Researcher: The target is an N-glycosylase, and the site is awkward: greasy leucines, an isoleucine and a methionine lie beside tyrosines, arginines and lysines. How does a small helical protein satisfy both the oily and the charged parts?

Modeller: It needs nonpolar side chains for the first and acidic or polar ones for the second, each in the right place. Everything said here about binding comes from computed structures and model predictions, not from laboratory measurement. The two chains are these.

Target sequence: MDELVKVLETIDDEFMVREWLVRNVKGVGYKEASHFLRNIGFKNLSIIDFHIIDLLARYGLIKRPRSLTRRRYLEIEGLLRRISEKLGISLAELDLYLWYMETGRILK
Starting binder sequence: SEEDEEEVEREMRRGRRRVAEAAEDDDVSFPAFMEAIGGYAFVYQDALQRGFVSLAEYADAYDDILDLLAEYLRRRMQ

Predicted complex (target, then binder):
Amino acid sequence: MDELVKVLETIDDEFMVREWLVRNVKGVGYKEASHFLRNIGFKNLSIIDFHIIDLLARYGLIKRPRSLTRRRYLEIEGLLRRISEKLGISLAELDLYLWYMETGRILK
Amino acid sequence: SEEDEEEVEREMRRGRRRVAEAAEDDDVSFPAFMEAIGGYAFVYQDALQRGFVSLAEYADAYDDILDLLAEYLRRRMQ
């Protein structure tokens, strides 16, 4: 706990903080770390779940992964970031909008 | 062959046109638009696999696909 607080206080780069979390916190992968950082205010990490993978793979934008390795997570996040940059919005906003486009419901 | 390559080039142009038209059409549903995206992406993937386009040309087409997707989404955000 104290080490995590120090990391958050000294590292501004959300990608570096996420790498630290994945490396140093047992049971925390990229999805969980991204979710945590989103909850505390970081906006430019993707929370990549089955729905996003299914959307992208079904329509040929990615090859459906057998498992979500670090490399694959970062590649899919990079794809999503390219879209968010073209739209001028954060990855957090893009996640909400894609969810809305698929379901017709506003995610709280 | 040169004939096969020309056919694939025509398919790539047709695929792009379909997506671009769908992106500008307010009545096209998200699933329908994404089907058009998938068709276009498939043609480029096939062309790359057959050696008719370079990796650089494939990357450019992929970015173009993302531009078209962004255009579709932008129209719905407004």
């Amino acid at each position: 706990m104290d080490e995590l607080v120090k990391v958050l206080e000294t590292i501004d780069d959300e990608f570096m903080v996420r790498e630290w979390l994945v490396r140093n916190v047992k049971g925390v992968g990229y999805k969980e770390a991204s979710h945590f950082l989103r909850n505390i205010g970081f906006k430019n990490l993707s929370i990549i779940d089955f729905h996003i993978i299914d959307l992208l793979a079904r329509y040929g934008l990615i090859k459906r992964p057998r498992s979500l390795t670090r490399r694959r997570y970062l590649e899919i996040e990079g794809l999503l970031r390219r879209i968010s940059e073209k739209l001028g919005i954060s990855l957090a906003e893009l996640d909400l909008y894609l969810w809305y486009m698929e379901t017709g419901r506003i995610l709280k | 062959s040169e004939e096969d390559e020309e056919e694939v080039e025509r398919e790539m142009r047709r695929g792009r046109r379909r997506v671009a038209e769908a992106a500008e059409d307010d009545d096209v549903s998200f699933p329908a638009f994404m089907e058009a995206i998938g068709g276009y992406a498939f043609v480029y993937q096939d062309a790359l696999q057959r050696g008719f386009v370079s990796l650089a040309e494939y990357a450019d087409a992929y970015d173009d696909i993302l531009d078209l997707l962004a255009e579709y989404l932008r129209r719905r955000m407004q």

Researcher: Where does the starting binder make contact?

Modeller: Through its helices 2 and 3. On helix 2, Phe30 lies against the target's Leu55 and Met101, and Met34 and Glu35 meet its Tyr59. On helix 3, Asp63 forms salt bridges with the target's Arg82 and Lys86, while Leu66 and Leu73 cover nonpolar surface. This is the first parent sequence.

Researcher: Trial 1 combines Ile65→Leu and Leu73→Trp, both on helix 3. Ile65 only grazes the target's Leu61; Leu73 rests on its Leu87 and Tyr97. Does a larger ring help?

Modeller: The pair is predicted to bind worse, so the parent sequence stays. Leu65 still only grazes Leu61. Trp73 reaches the target's Ile83, Leu87, Leu94, Leu98 and Met101, so the contact list doesn't explain the loss. The ring may simply be too bulky here.

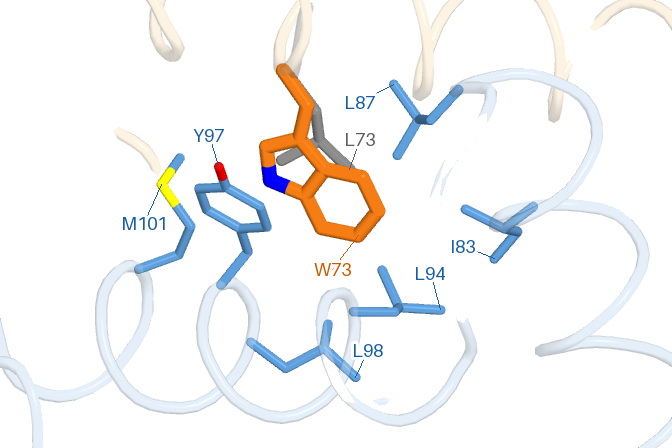
Leu73→Trp, with the old side chain in gray, the new one in orange and the target's Ile83, Leu87, Leu94, Tyr97, Leu98 and Met101 in blue. Dashes in these pictures mark polar contacts in a single prediction; the text goes by what most predictions agree on, which may be fewer bonds.

Researcher: Trial 2 has three mutations: Ala41→Ser on helix 2, and Asp67→Ser and Arg76→Lys on helix 3. Ala41 lightly touches the target's Tyr59 and Gly60, Asp67 has a salt bridge with its Lys86, and Arg76 covers its Met101 and makes a backbone hydrogen bond to its Tyr97.

Modeller: Together they are predicted to be beneficial, and all three carry forward. Ser41 now hydrogen-bonds to the backbone of the target's Gly60. Ser67 trades the salt bridge for a hydrogen bond to Lys86, and Lys76 keeps Met101 but loses the Tyr97 bond. The new polar contact from Ser41 may contribute, though no single mutation can be credited.

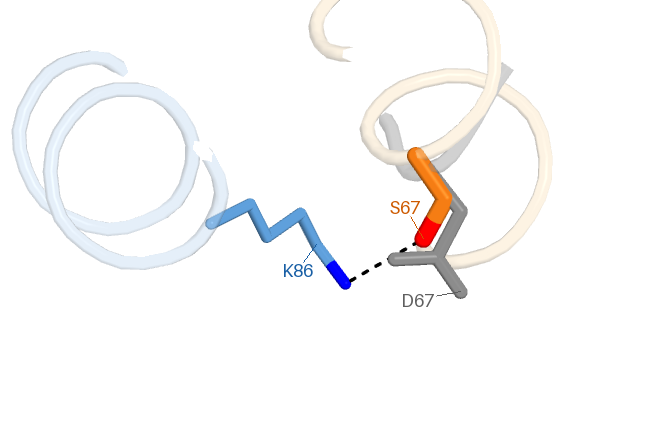
Asp67→Ser beside the target's Lys86.

Researcher: Trial 3 joins Gln45→Met on helix 2 with Leu69→Lys on helix 3. Gln45's side chain hydrogen-bonds to the backbone of the target's Gly60; Leu69 lightly touches its Leu61 and Ile83.

Modeller: Predicted affinity falls sharply, and the parent sequence is unchanged. The model finds no reliable placement for this variant, so its new contacts can't be read. A likely reason is that methionine can't replace glutamine's side-chain hydrogen bond, while lysine puts charge near nonpolar residues. The two effects aren't separated.

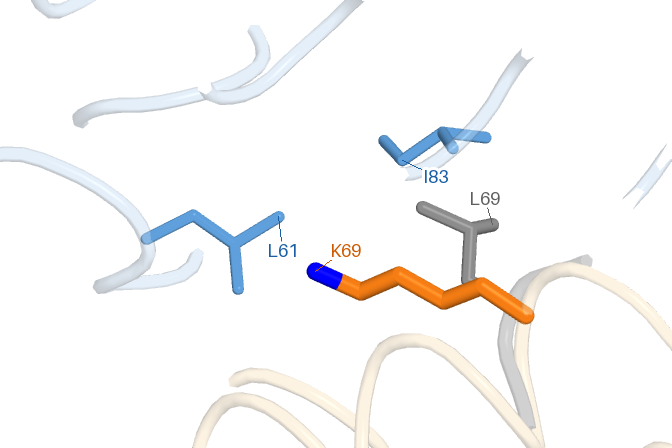
Leu69→Lys, laid onto the earlier design's pose, near the target's Leu61 and Ile83.

Researcher: In trial 4, helix 2 takes Phe30→His and Phe42→Glu, and helix 3 takes Leu69→Phe. Phe30 lies on the target's Leu55, Met101 and Glu102, Phe42 on its Gly60, and Leu69 grazes Leu61 and Ile83.

Modeller: By the model, this version is far less likely to bind, and none of it is kept. Its placement is too uncertain to list contacts. Histidine and glutamate are both more polar than phenylalanine, which probably costs nonpolar contact, but the share of each mutation is unknown.

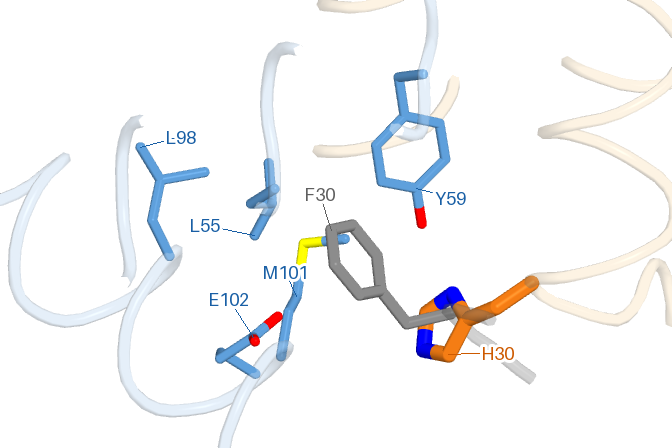
Phe30→His near the target's Leu55, Tyr59, Leu98, Met101 and Glu102.

Researcher: Trial 5 is a single mutation, Tyr62→Leu on helix 3. Tyr62's side chain hydrogen-bonds to the backbone of the target's Leu61, and its ring covers Leu61, Leu79 and Arg82. Can leucine afford to lose that?

Modeller: It can, in the prediction: the variant is expected to bind better and becomes the parent sequence. Leu62 touches the same three residues only lightly. Elsewhere, the binder's Leu73 gains contact with the target's Tyr97, Lys76 regains its backbone hydrogen bond there, and Ser41 switches from the backbone of Gly60 to that of Tyr59. Those gains may outweigh the local loss; the contacts at position 62 don't explain the result.

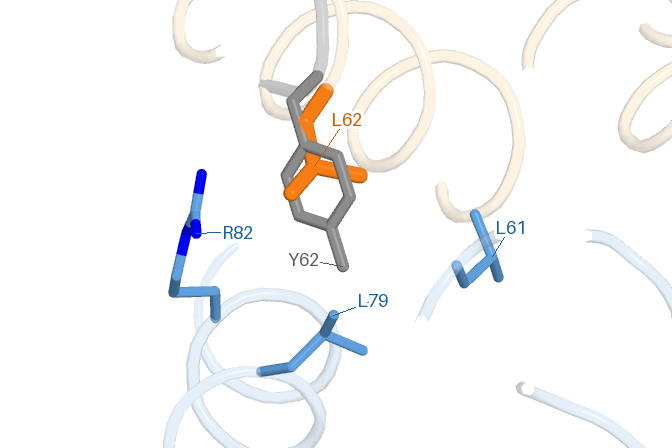
Tyr62→Leu beside the target's Leu61, Leu79 and Arg82.

Researcher: Trial 6 brings Phe30→Ile and Glu35→Ser on helix 2, with Leu66→Arg on helix 3. Phe30 covers the target's Leu55, Met101 and Glu102, Glu35 meets its Tyr59, and Leu66 sits among its Leu79, Arg82, Ile83 and Lys86.

Modeller: The combination is predicted to be strongly deleterious, and the parent sequence stands. No trustworthy pose emerges. Arg66 would bring positive charge towards the target's Arg82 and Lys86, so repulsion is a plausible cause, though the other two mutations may also matter.

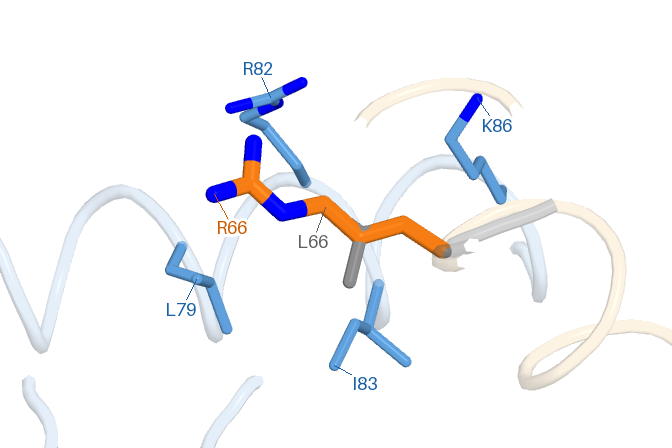
Leu66→Arg, laid onto the earlier design's pose, among the target's Leu79, Arg82, Ile83 and Lys86.

Researcher: Trial 7 has Arg10→Glu on helix 1, and Pro31→Phe and Tyr44→Ala on helix 2. Only Pro31 is near the target, lightly touching Tyr59.

Modeller: This set is predicted to be helpful, and all three mutations join the parent sequence. Phe31 now lies against the target's Glu102, while positions 10 and 44 still touch nothing there. Leu73 exchanges Tyr97 for Leu98, and the backbone hydrogen bonds from Lys76 and Met77 to Tyr97 disappear. Phenylalanine's larger nonpolar surface may help, but the trial doesn't isolate it.

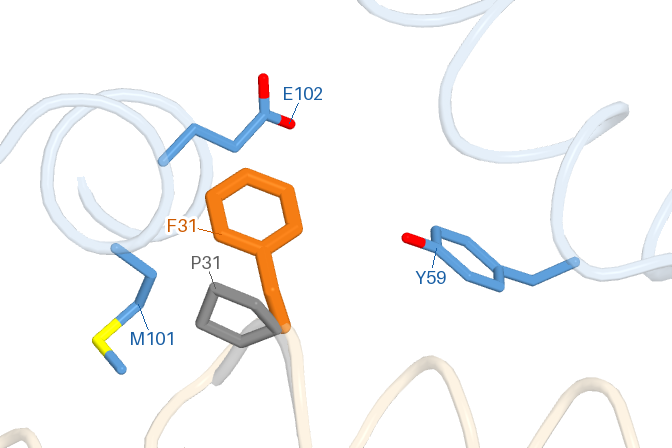
Pro31→Phe near the target's Tyr59, Met101 and Glu102.

Researcher: Trial 8 puts Glu35→Asp and Ile37→Thr on helix 2 and Ala70→Ser on helix 3. Glu35 meets the target's Tyr59, Ile37 its Leu61, and Ala70 its Lys86 and Leu87.

Modeller: Binding is predicted to be much worse, so nothing changes in the parent sequence. The pose is unreliable. Aspartate keeps the charge but is shorter, and threonine and serine add polarity where the old side chains were nonpolar. Any of these could hurt.

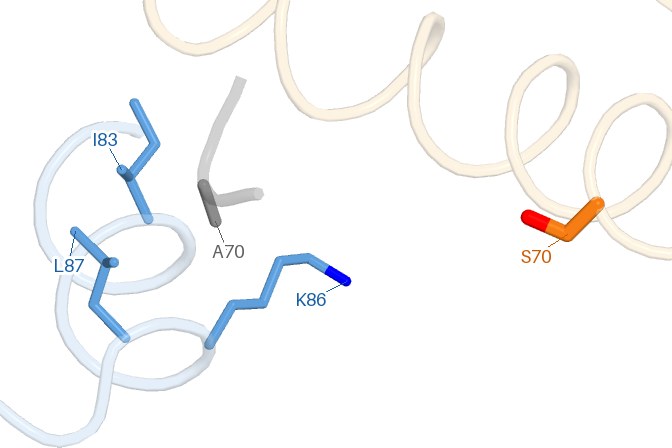
Ala70→Ser, laid onto the earlier design's pose, near the target's Ile83, Lys86 and Leu87.

Researcher: Trial 9 pairs Gln45→Phe on helix 2 with Leu73→Phe on helix 3. Gln45 holds its side-chain hydrogen bond to the backbone of Gly60, and Leu73 covers the target's Leu87 and Leu98.

Modeller: The model rates the pair as very harmful, and it is dropped. It gives no dependable contacts. Phe45 can't make a side-chain hydrogen bond, which is one likely cost; an aromatic ring at position 73 may be another.

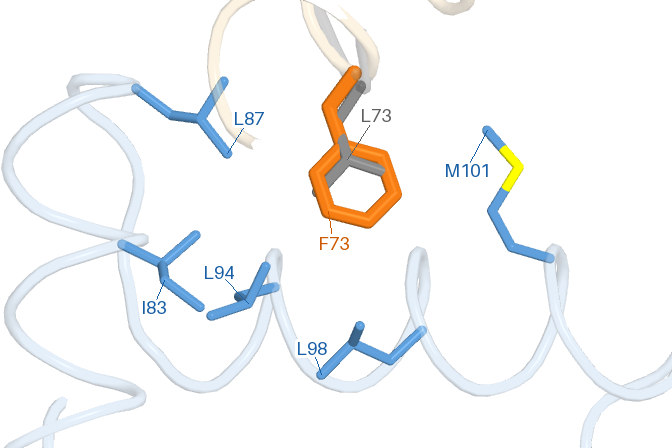
Leu73→Phe near the target's Ile83, Leu87, Leu94, Leu98 and Met101.

Researcher: Trial 10 includes Met34→Leu on helix 2, with Tyr58→Ile and Lys76→Ile on helix 3. Met34 covers the target's Tyr59, Tyr58 grazes its Gly60, and Lys76 lies along its Met101.

Modeller: A large drop in affinity is predicted, and the parent sequence remains. Without a settled pose, the cause stays open. Met34→Leu is a mild change in polarity, whereas the other two remove polar groups, but the trial can't say which matters.

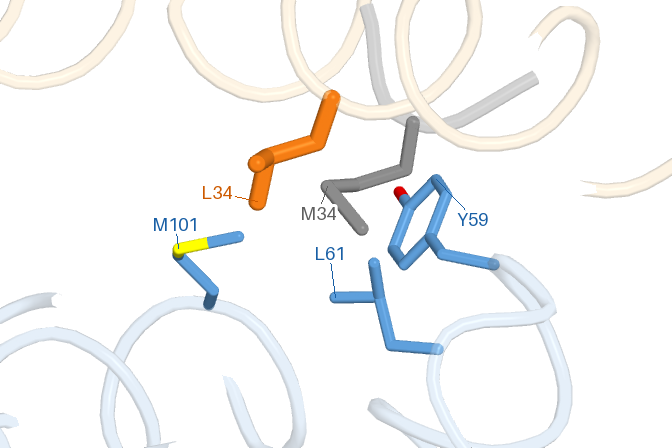
Met34→Leu near the target's Tyr59, Leu61 and Met101.

Researcher: Trial 11 tests Phe30→Met and Glu35→Ser on helix 2 with Leu62→Phe on helix 3. Phe30 covers Leu55, Met101 and Glu102 of the target, Glu35 meets Tyr59, and Leu62 grazes Leu61 and Arg82.

Modeller: This triple is far less likely to bind, by the model, and is not adopted. Its contacts can't be assigned. Methionine is nonpolar but lacks a ring, and serine lacks glutamate's charge; either loss might contribute.

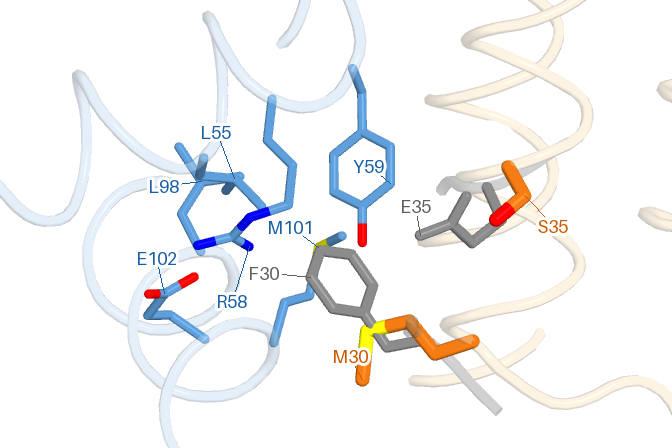
Phe30→Met and Glu35→Ser near the target's Leu55, Arg58, Tyr59, Leu98, Met101 and Glu102.

Researcher: Trial 12 stays on helix 2: Phe30→Thr, Phe31→Met and Met34→Phe. The old residues cover the target's Leu55, Met101 and Glu102 from position 30, Glu102 from 31, and Tyr59 from 34.

Modeller: Together they are predicted to be severely harmful, and the parent sequence holds. The model offers no firm placement. Thr30 is smaller and more polar than phenylalanine, a probable loss of nonpolar contact, but three neighboring changes can't be untangled.

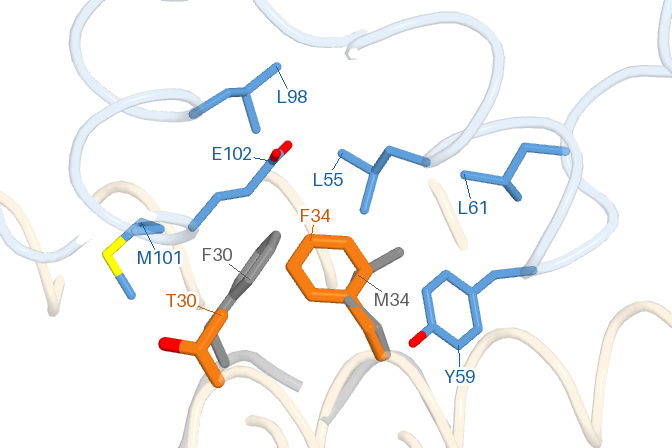
Phe30→Thr and Met34→Phe, laid onto the earlier design's pose, near the target's Leu55, Tyr59, Leu61, Leu98, Met101 and Glu102.

Researcher: Trial 13 pairs Ser29→Gly, in a loop, with Leu55→Gln on helix 3. Neither old residue has a steady contact with the target. Does the model register any effect?

Modeller: Yes, predicted affinity rises, and both mutations enter the parent sequence. Yet Gly29 and Gln55 don't touch the target either, so the contacts don't explain the gain.

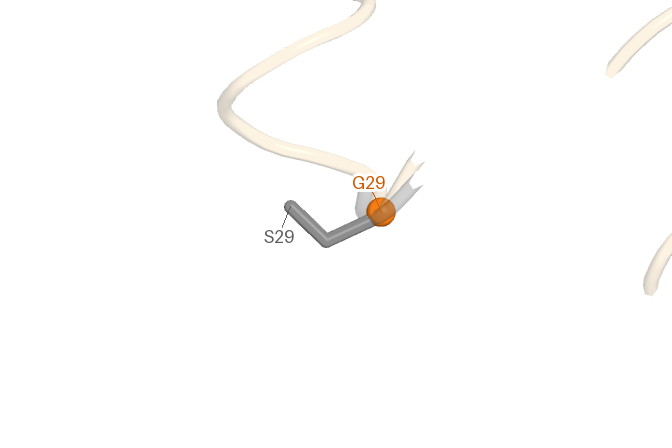
Ser29→Gly, with no target residue close enough to be drawn.

Researcher: Trial 14 changes two helix 3 residues, Asp63→Ser and Lys76→Thr. Asp63 has salt bridges with the target's Arg82 and Lys86; Lys76 lies along its Met101.

Modeller: The prediction is much poorer binding, and the parent sequence is retained. No clear pose is available. Serine has no charge to pair with the arginine and lysine, a likely reason, although Lys76→Thr may share the blame.

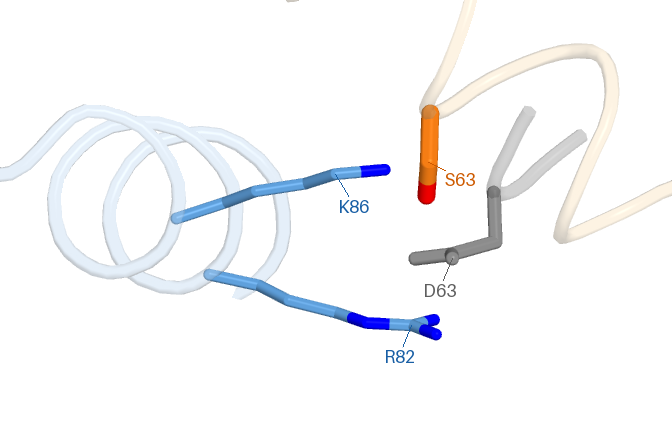
Asp63→Ser beside the target's Arg82 and Lys86.

Researcher: Trial 15 is Phe31→Tyr with Glu35→Phe, both on helix 2. Phe31 covers the target's Tyr59 and Glu102; Glu35 meets Tyr59 and has a salt bridge with Arg58.

Modeller: The model expects a steep loss, and neither mutation is kept. The new contacts are unresolved. Phe35 can't form a salt bridge with Arg58, which probably counts against it; the effect of Tyr31 alone is unknown.

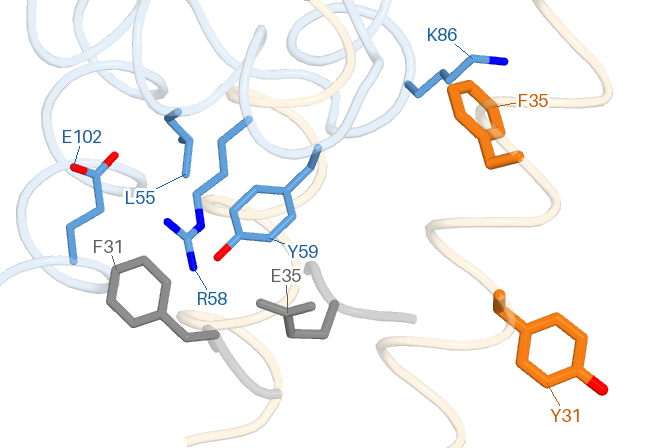
Phe31→Tyr and Glu35→Phe, laid onto the earlier design's pose, near the target's Leu55, Arg58, Tyr59, Lys86 and Glu102.

Researcher: Trial 16 consists of Phe42→Leu on helix 2, and Leu69→Asn and Leu73→Tyr on helix 3. Phe42 covers the target's Tyr59 and Gly60, Leu69 its Ile83, and Leu73 its Leu87 and Leu98.

Modeller: It is predicted to be highly deleterious, and the parent sequence stays as it is. Again the pose is not dependable. Asn69 and Tyr73 both add polarity beside nonpolar target residues, a plausible cost that the trial can't divide between them.

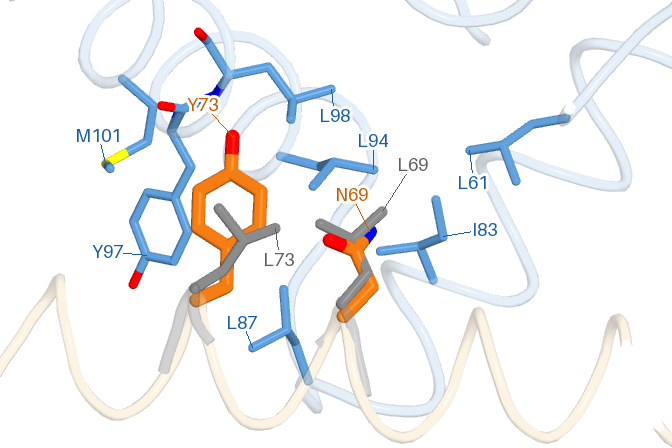
Leu69→Asn and Leu73→Tyr, laid onto the earlier design's pose, near the target's Leu61, Ile83, Leu87, Leu94, Tyr97, Leu98 and Met101.

Researcher: Which design is the overall best?

Modeller: The one from trial 13, carrying the mutations of trials 2, 5, 7 and 13. It is predicted to bind far better than the starting binder.

Final binder sequence: SEEDEEEVEEEMRRGRRRVAEAAEDDDVGFFAFMEAIGGYSFVAQDALQRGFVSQAEYADALDDILSLLAEYLRRKMQ

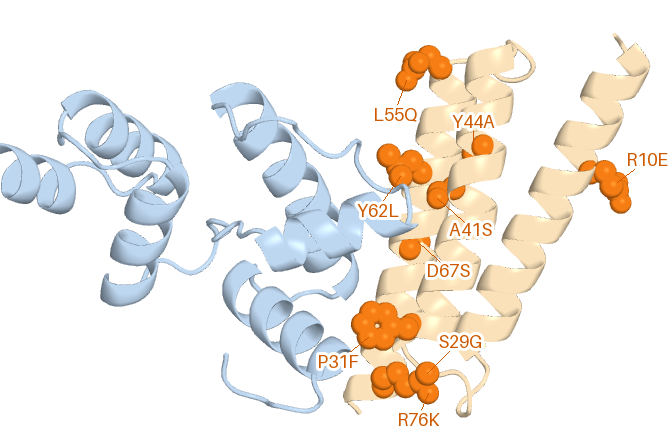
The whole final complex, with the target in pale blue, the binder in pale orange and the side chains that differ from the start as orange spheres.

Researcher: What does this target want from a binder?

Modeller: The predictions favor a nonpolar helix 2 face with a few exact polar contacts. Phe30 suits the target's Leu55 and Met101; histidine, isoleucine, methionine and threonine all appear there only in losing combinations. Phe31, Met34, Ile37 and Phe42 also seem worth keeping. Glu35 can pair with Arg58, and Gln45 holds the backbone of Gly60.

Researcher: And helix 3?

Modeller: Keep Asp63 for Arg82 and Lys86, and nonpolar Leu66, Leu69 and Ala70 beside it. At position 73, leucine is favored over tryptophan, phenylalanine and tyrosine. At 62, leucine beats tyrosine in the one trial that isolates a mutation. Ser67 and Lys76 belong to a favorable set. Avoid added positive charge near Arg82 and Lys86, and polar swaps on the oily patches. Most of these lessons rest on mutations made together, so they are leads to test one at a time.